# Nanobody recognition of a thioredoxin-like protein

The site on this thioredoxin-like protein mixes aromatic side chains with charged ones, spread over loops and helices. The chemical problem for a binder was to cover the rings while compensating any polar group that it stripped of water.

Target sequence: MKYKFLFALLLACTAFVANAQDMANFKLYSPTENAEEGLKKAIAQAKAEKKHVFVQIGGNWCVWCARFNDYATTDTQIDSLVKANYVVYHLNYSKENKNEKILAKYGYPQRFGFPVFLVLDAAGNRLHTQDSGLLEAGKGYDKNKVMTFFTNWAPQALDGEQYKKW

Starting nanobody: EVQLVESGGGLVQPGGSLRLSCAASGFFFDDDRLSWVRQAPGKGLEWVATIYESGDFTDYVDSVKGRFTISRDNAKKSLYLQMNSLRAEDTAVYYCAKLRGGGLLFESRGQGTLVTVSS

Computed backbone of the complex, before any changes:
Amino acid sequence: MKYKFLFALLLACTAFVANAQDMANFKLYSPTENAEEGLKKAIAQAKAEKKHVFVQIGGNWCVWCARFNDYATTDTQIDSLVKANYVVYHLNYSKENKNEKILAKYGYPQRFGFPVFLVLDAAGNRLHTQDSGLLEAGKGYDKNKVMTFFTNWAPQALDGEQYKKW
Amino acid sequence: EVQLVESGGGLVQPGGSLRLSCAASGFFFDDDRLSWVRQAPGKGLEWVATIYESGDFTDYVDSVKGRFTISRDNAKKSLYLQMNSLRAEDTAVYYCAKLRGGGLLFESRGQGTLVTVSS
Repeated sequence: MKYKFLFALLLACTAFVANAQDMANFKLYSPTENAEEGLKKAIAQAKAEKKHVFVQIGGNWCVWCARFNDYATTDTQIDSLVKANYVVYHLNYSKENKNEKILAKYGYPQRFGFPVFLVLDAAGNRLHTQDSGLLEAGKGYDKNKVMTFFTNWAPQALDGEQYKKW
Repeated sequence: EVQLVESGGGLVQPGGSLRLSCAASGFFFDDDRLSWVRQAPGKGLEWVATIYESGDFTDYVDSVKGRFTISRDNAKKSLYLQMNSLRAEDTAVYYCAKLRGGGLLFESRGQGTLVTVSS
């Protein structure tokens, strides 16, 4: 008499979503940093590494900024995609420093709310402004939309060589 | 379903004060920034004030700075607008709003509460 044992190993993937209680220790942004100098350094690094610049505009007050940062740095596929193609710069917007001049230079991205994202090329030209609300799912982010965003604005996506057979 | 219910409007003389309240339900109140907007008779919508998630970051239109204070009580899921030194030009229907981005595109707003500032 044969007994069928189906041992299903259920791998429970629990998604960790930053919540308001974690905000006391969220210190990713610097209200006192000179953002023009910080962004200049990020652009220079992007040029040296043949990457784009991913600018995250927000502040230490911002629950959705904390959620995005946690999501993008703990998901292995997103983290790898970002590190391979982008230099990340966190541009502060807060009661202490709203960075009005640099935000005006880049087309008033704060009009989309926070977080809001810029993609710059290695010369510092703005390639894209991304409303992060369009990437949301529930209290977090949609993986396919986030992966698509980073893939479509990576340097390879704008390399004309790959479009020769289109 | 998102619900926002404003109260506390009324008739007040110039220089007077009012406190508006907004009771909220149906969304993650603690996680979102919230705003007051107003519509004066015969005019378009004007953004008045925003309070961010933490409650210690607030922003105001220039015409109300120093006179109006936005606040929130996350335990009560309530938003407030303390209006002091009221002027005739503050006469409007005031709305509690959950805005999309920085614009005046509402995800949600209440029915409004009328504030009349008149001698």

All structures and binding outcomes described here were computed, and none was measured. Residues are numbered sequentially along each chain, not by an antibody convention, and every substitution was made in the nanobody.

## 1. G55E

G55E, in CDR2, ranked better than the starting nanobody and was carried forward. Neither glycine nor glutamate made a persistent contact with the target, so the contacts did not explain the gain.

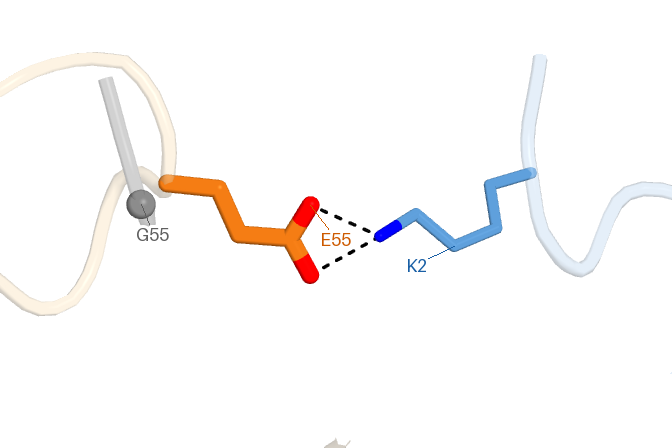
G55E is shown with target K2, with the old side chain in gray, the new one in orange and target residues in blue. The close-ups each come from a single predicted structure, whose polar contacts are dashed; a bond that most other predictions lack is treated as absent in the text.

## 2. R100K

With R100K in CDR3, predicted affinity was essentially unchanged, and arginine was retained. It had formed a salt bridge with target D131, whereas lysine only grazed target R111. A backbone hydrogen bond gained between binder G102 and target R111 may have compensated, or the bridge may have been worth little.

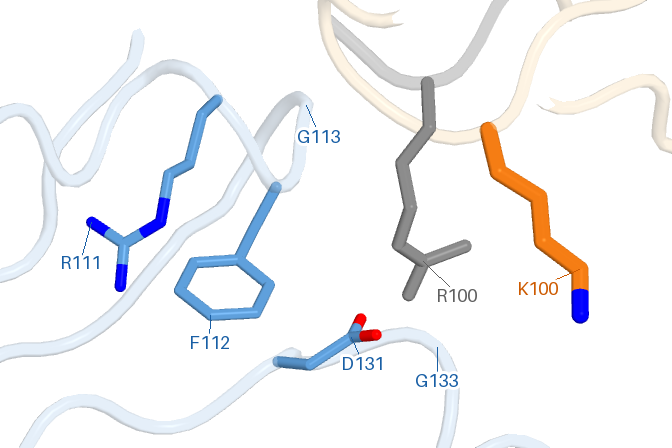
R100K is shown with target R111, F112, G113, D131 and G133.

## 3. D31W

The CDR1 substitution D31W was predicted to impair binding and was dropped. Aspartate had rested against target V63 and paired with target R67. Tryptophan could not be placed reliably, but trading a small anion for a bulky neutral ring presumably sacrificed that charge pairing.

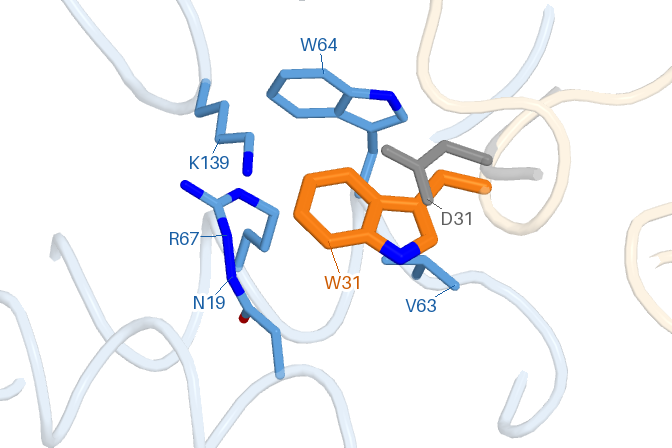
D31W is shown with target N19, V63, W64, R67 and K139.

## 4. F57H

F57H, in CDR2, ranked far worse than the best design so far. Phenylalanine had lain against target W61, Y93, S94, K95 and K98, and the mutant's geometry was uncertain. A surface of aromatic rings and lysine methylene groups probably suited a hydrocarbon better than a polar imidazole.

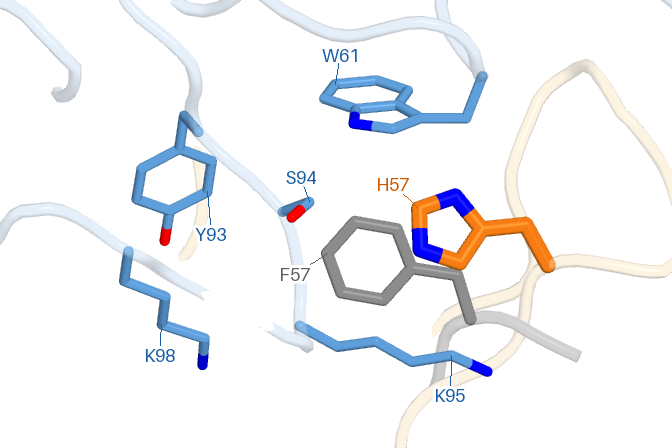
F57H is shown with target W61, Y93, S94, K95 and K98.

## 5. E53I/R100N

When E53I/R100N altered CDR2 and CDR3 together, predicted affinity fell sharply. Binder E53 had leaned on target W61 and V63, while binder R100 had paired with target D131. Neither replacement had a dependable modelled position, and this mutant alone could not apportion the loss.

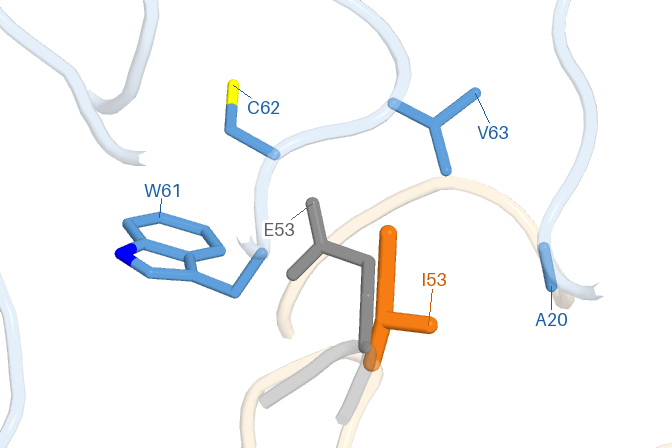
E53I is shown with target A20, W61, C62 and V63.

## 6. L105I

L105I, in CDR3, ranked about level with the best design so far and was not kept. Neither isomer engaged the target consistently. A backbone hydrogen bond appeared between binder G101 and target R111 without evident benefit.

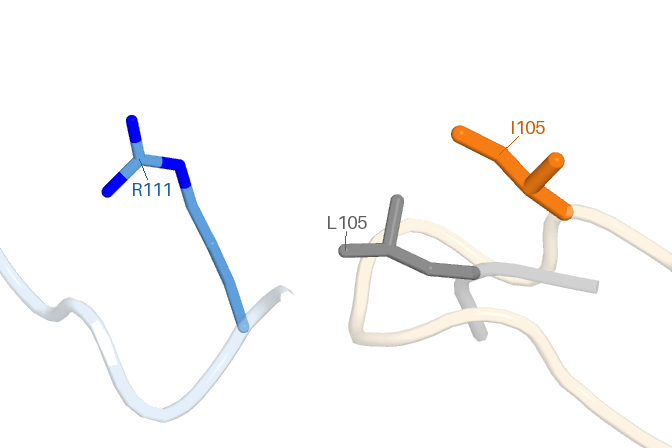
L105I is shown with target R111.

## 7. E53W

The CDR2 substitution E53W was expected to hurt binding severely. Glutamate had fitted against target W61 and V63, whereas no trustworthy placement emerged for tryptophan. Together with E53I/R100N, this suggested that the position favored a flexible chain with a polar tip, despite its nonpolar neighbors.

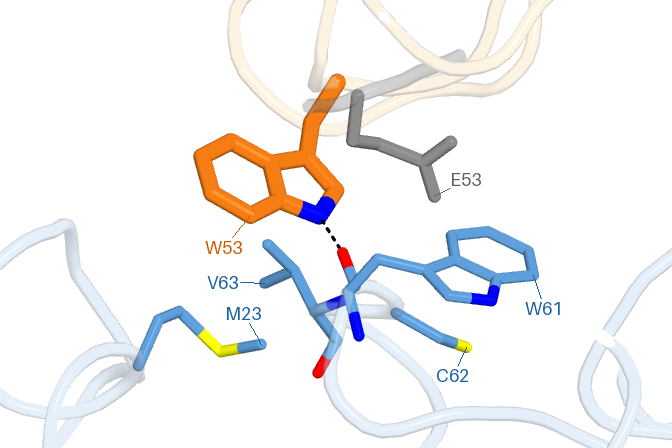
E53W is shown with target M23, W61, C62 and V63.

## 8. R100Q

R100Q left predicted affinity about where it was and was not adopted. Glutamine gave up the salt bridge to target D131 and found no lasting partner. Since both lysine and a neutral amide were tolerated, this CDR3 bridge probably contributed little, as is common when water competes for an ion pair.

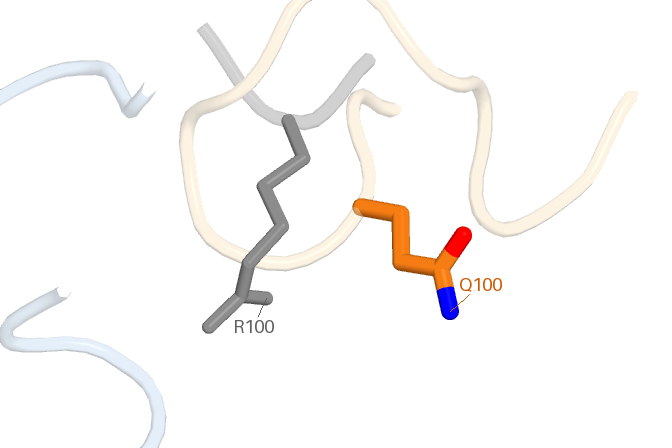
R100Q is shown with the old binder laid onto the new pose.

## 9. F57W

For F57W, predicted affinity was lower, so the G55E mutant remained the best design so far. Tryptophan preserved the contacts with target W61, Y93, S94 and K95 but lost the one with K98. The larger ring apparently matched this patch less well, although it cost less than histidine had.

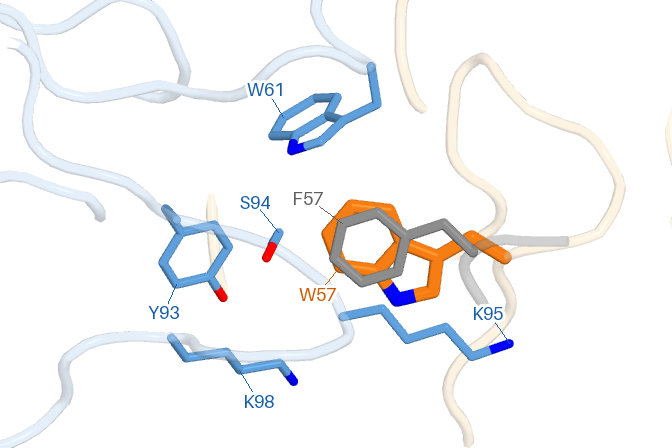
F57W is shown with target W61, Y93, S94, K95 and K98.

## 10. F57L/L104H

The double substitution F57L/L104H ranked far better and joined G55E in the best design so far. In CDR2, leucine still covered target W61, Y93 and S94, though no longer K95 or K98. In CDR3, where L104 had lacked a stable partner, histidine lay against target F112, and their backbones formed a hydrogen bond.

The nanobody also shifted. Binder R33 settled against target W61 and F114, and binder Y52 reached F114, while binder F28 and D31 withdrew from target K139 and V63, respectively. Fuller coverage of the target's aromatic rings plausibly produced the gain, but neither substitution could be credited alone.

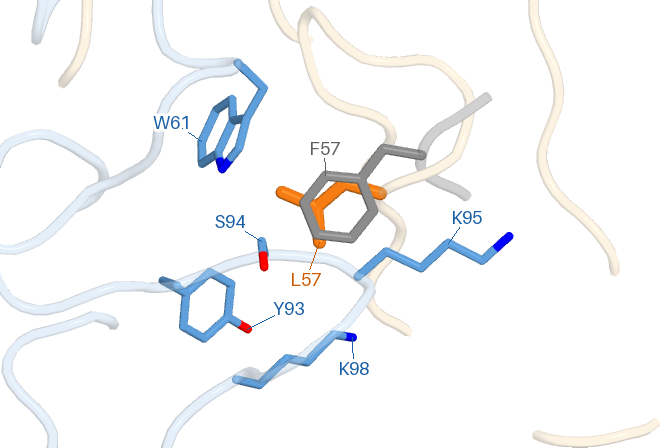
F57L is shown with target W61, Y93, S94, K95 and K98.

## 11. D56E

D56E, in CDR2, was predicted to impair binding greatly. Aspartate had sat against target K95, which glutamate only brushed. The nanobody moved, and although its F28 regained target K139, its R33 lost contact with target W61 and F114, including a hydrogen bond to the F114 backbone. With charge conserved, the extra methylene was the likely cause.

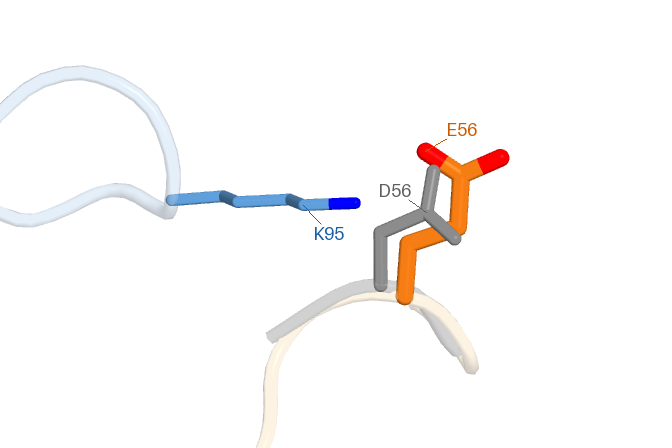
D56E is shown with target K95.

## 12. H104Y

Predicted affinity for the CDR3 mutant H104Y was far lower. Tyrosine kept neither histidine's packing nor its backbone hydrogen bond with target F112. Again the nanobody shifted, bringing its F28 to target K139 and taking its R33 off target W61 and F114. As leucine had also failed to engage here, the compact, polar imidazole may have been what let the backbones meet.

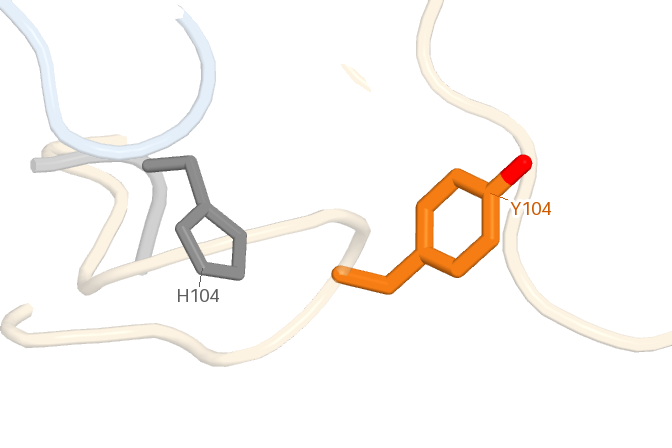
H104Y is shown with the old binder laid onto the new pose.

## 13. F28N/R33Y

F28N/R33Y, both in CDR1, ranked worse. Binder F28 had contacted target N19, whereas asparagine only skimmed target K139. Tyrosine made glancing contact with target F112, G113 and F114, in place of arginine's packing against W61 and F114 and its hydrogen bond to the F114 backbone.

In the shifted complex, binder D31 met target V63 and binder D32 hydrogen-bonded to target W64. However, binder E53 left V63, and binder G102 lost its hydrogen bonds to target F114 and E136. Removing a cation from beside aromatic rings could have been costly, but the substitutions were not tested separately.

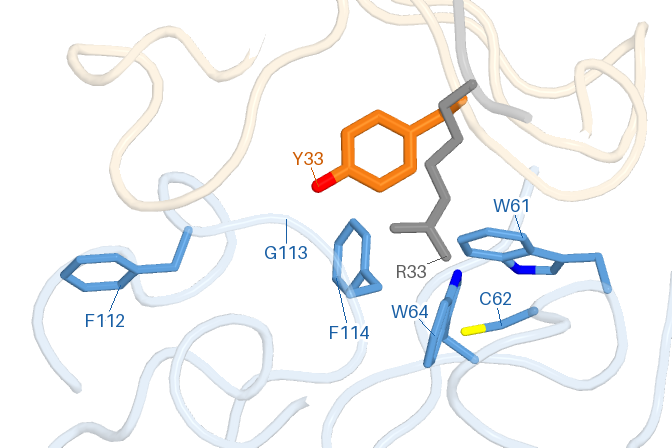
R33Y is shown with target W61, C62, W64, F112, G113 and F114.

## 14. G101H

G101H, in CDR3, was expected to hurt binding and was set aside. Glycine had scarcely reached target W64 and E136. Histidine packed against and hydrogen-bonded to both, and its backbone paired with that of target F114, while binder F28 gained target K139. Yet neighboring binder G102 lost its backbone hydrogen bonds to F114 and E136, so the new interactions apparently displaced more valuable ones.

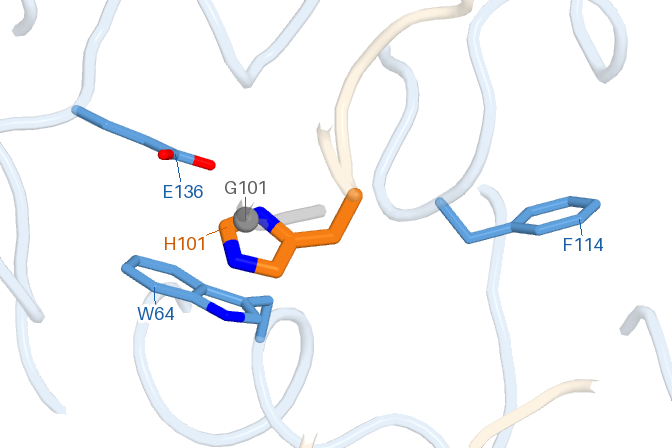
G101H is shown with target W64, F114 and E136.

## 15. L34F

With L34F in CDR1, predicted affinity rose, and the substitution was added to G55E/F57L/L104H. Neither residue held a contact with the target. The larger side chain may have supported the loop bearing binder R33 from within, but the contacts offered no explanation.

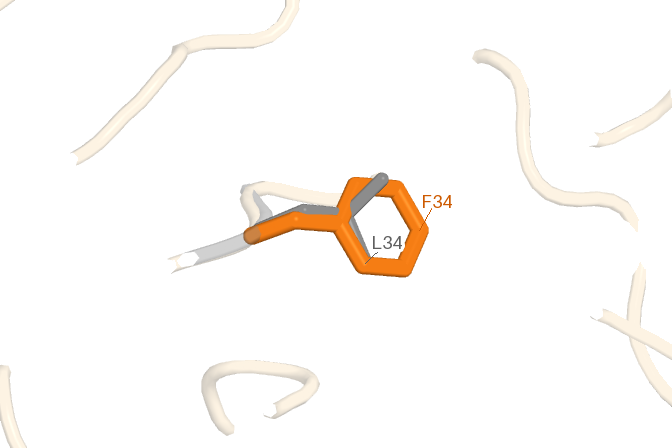
L34F is shown with the old binder laid onto the new pose.

## 16. G101R

G101R ranked far worse than the best design so far. Where glycine had only grazed target W64 and E136, arginine pressed against both and against G113. It also formed a salt bridge with E136 and hydrogen bonds with target S132 and the F114 backbone.

The nanobody shifted, and its R100 also paired with E136. Meanwhile binder G102 lost its hydrogen bonds to target F114 and E136, and binder H104 lost its backbone bond to target F112. As with G101H, a large side chain seemed to disturb the backbone pairing of CDR3, here more extensively.

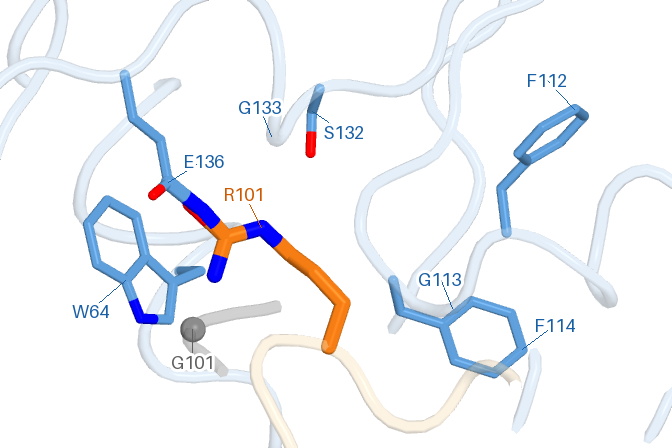
G101R is shown with target W64, F112, G113, F114, S132, G133 and E136, with the old binder laid onto the new pose.

## What the target wants from a binder

The best design overall was L34F/G55E/F57L/L104H, which ranked far better than the start and had a confidently predicted interface.

Final sequence: EVQLVESGGGLVQPGGSLRLSCAASGFFFDDDRFSWVRQAPGKGLEWVATIYESEDLTDYVDSVKGRFTISRDNAKKSLYLQMNSLRAEDTAVYYCAKLRGGGHLFESRGQGTLVTVSS

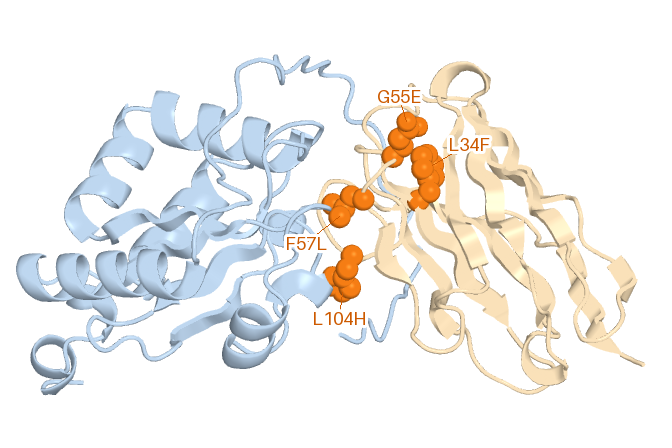
The final complex is shown with the target in pale blue, the binder in pale orange and the side chains that differ from the start as orange spheres.

The predictions favored an interface centered on target W61, surrounded by binder R33, Y52, E53, S54 and L57, with R33 and Y52 also covering target F114. Binder position 57 appeared to need a moderately sized hydrophobic residue. Glutamate at 53 and arginine at 33 combined packing with hydrogen bonds to the target backbone, at V63 and F114, respectively. Aspartates complemented the basic residues, with binder D31 and D59 pairing with target R67 and K98, and binder D56 lying against target K95.

In CDR3, the predictions favored backbone recognition: binder G102 bonded to target F114 and E136, and binder H104 to target F112, with a further hydrogen bond to D131. This arrangement fared best with glycine at 101 and histidine at 104. Binder F34 and E55 were expected to help without steady contact, while positions 100 and 105 tolerated the single substitutions tried.

The predictions disfavored tryptophan at binder positions 31, 53 and 57, histidine at 57, a longer acid at 56, tyrosine at 104 and large side chains at 101, where added contacts came at the expense of existing backbone hydrogen bonds.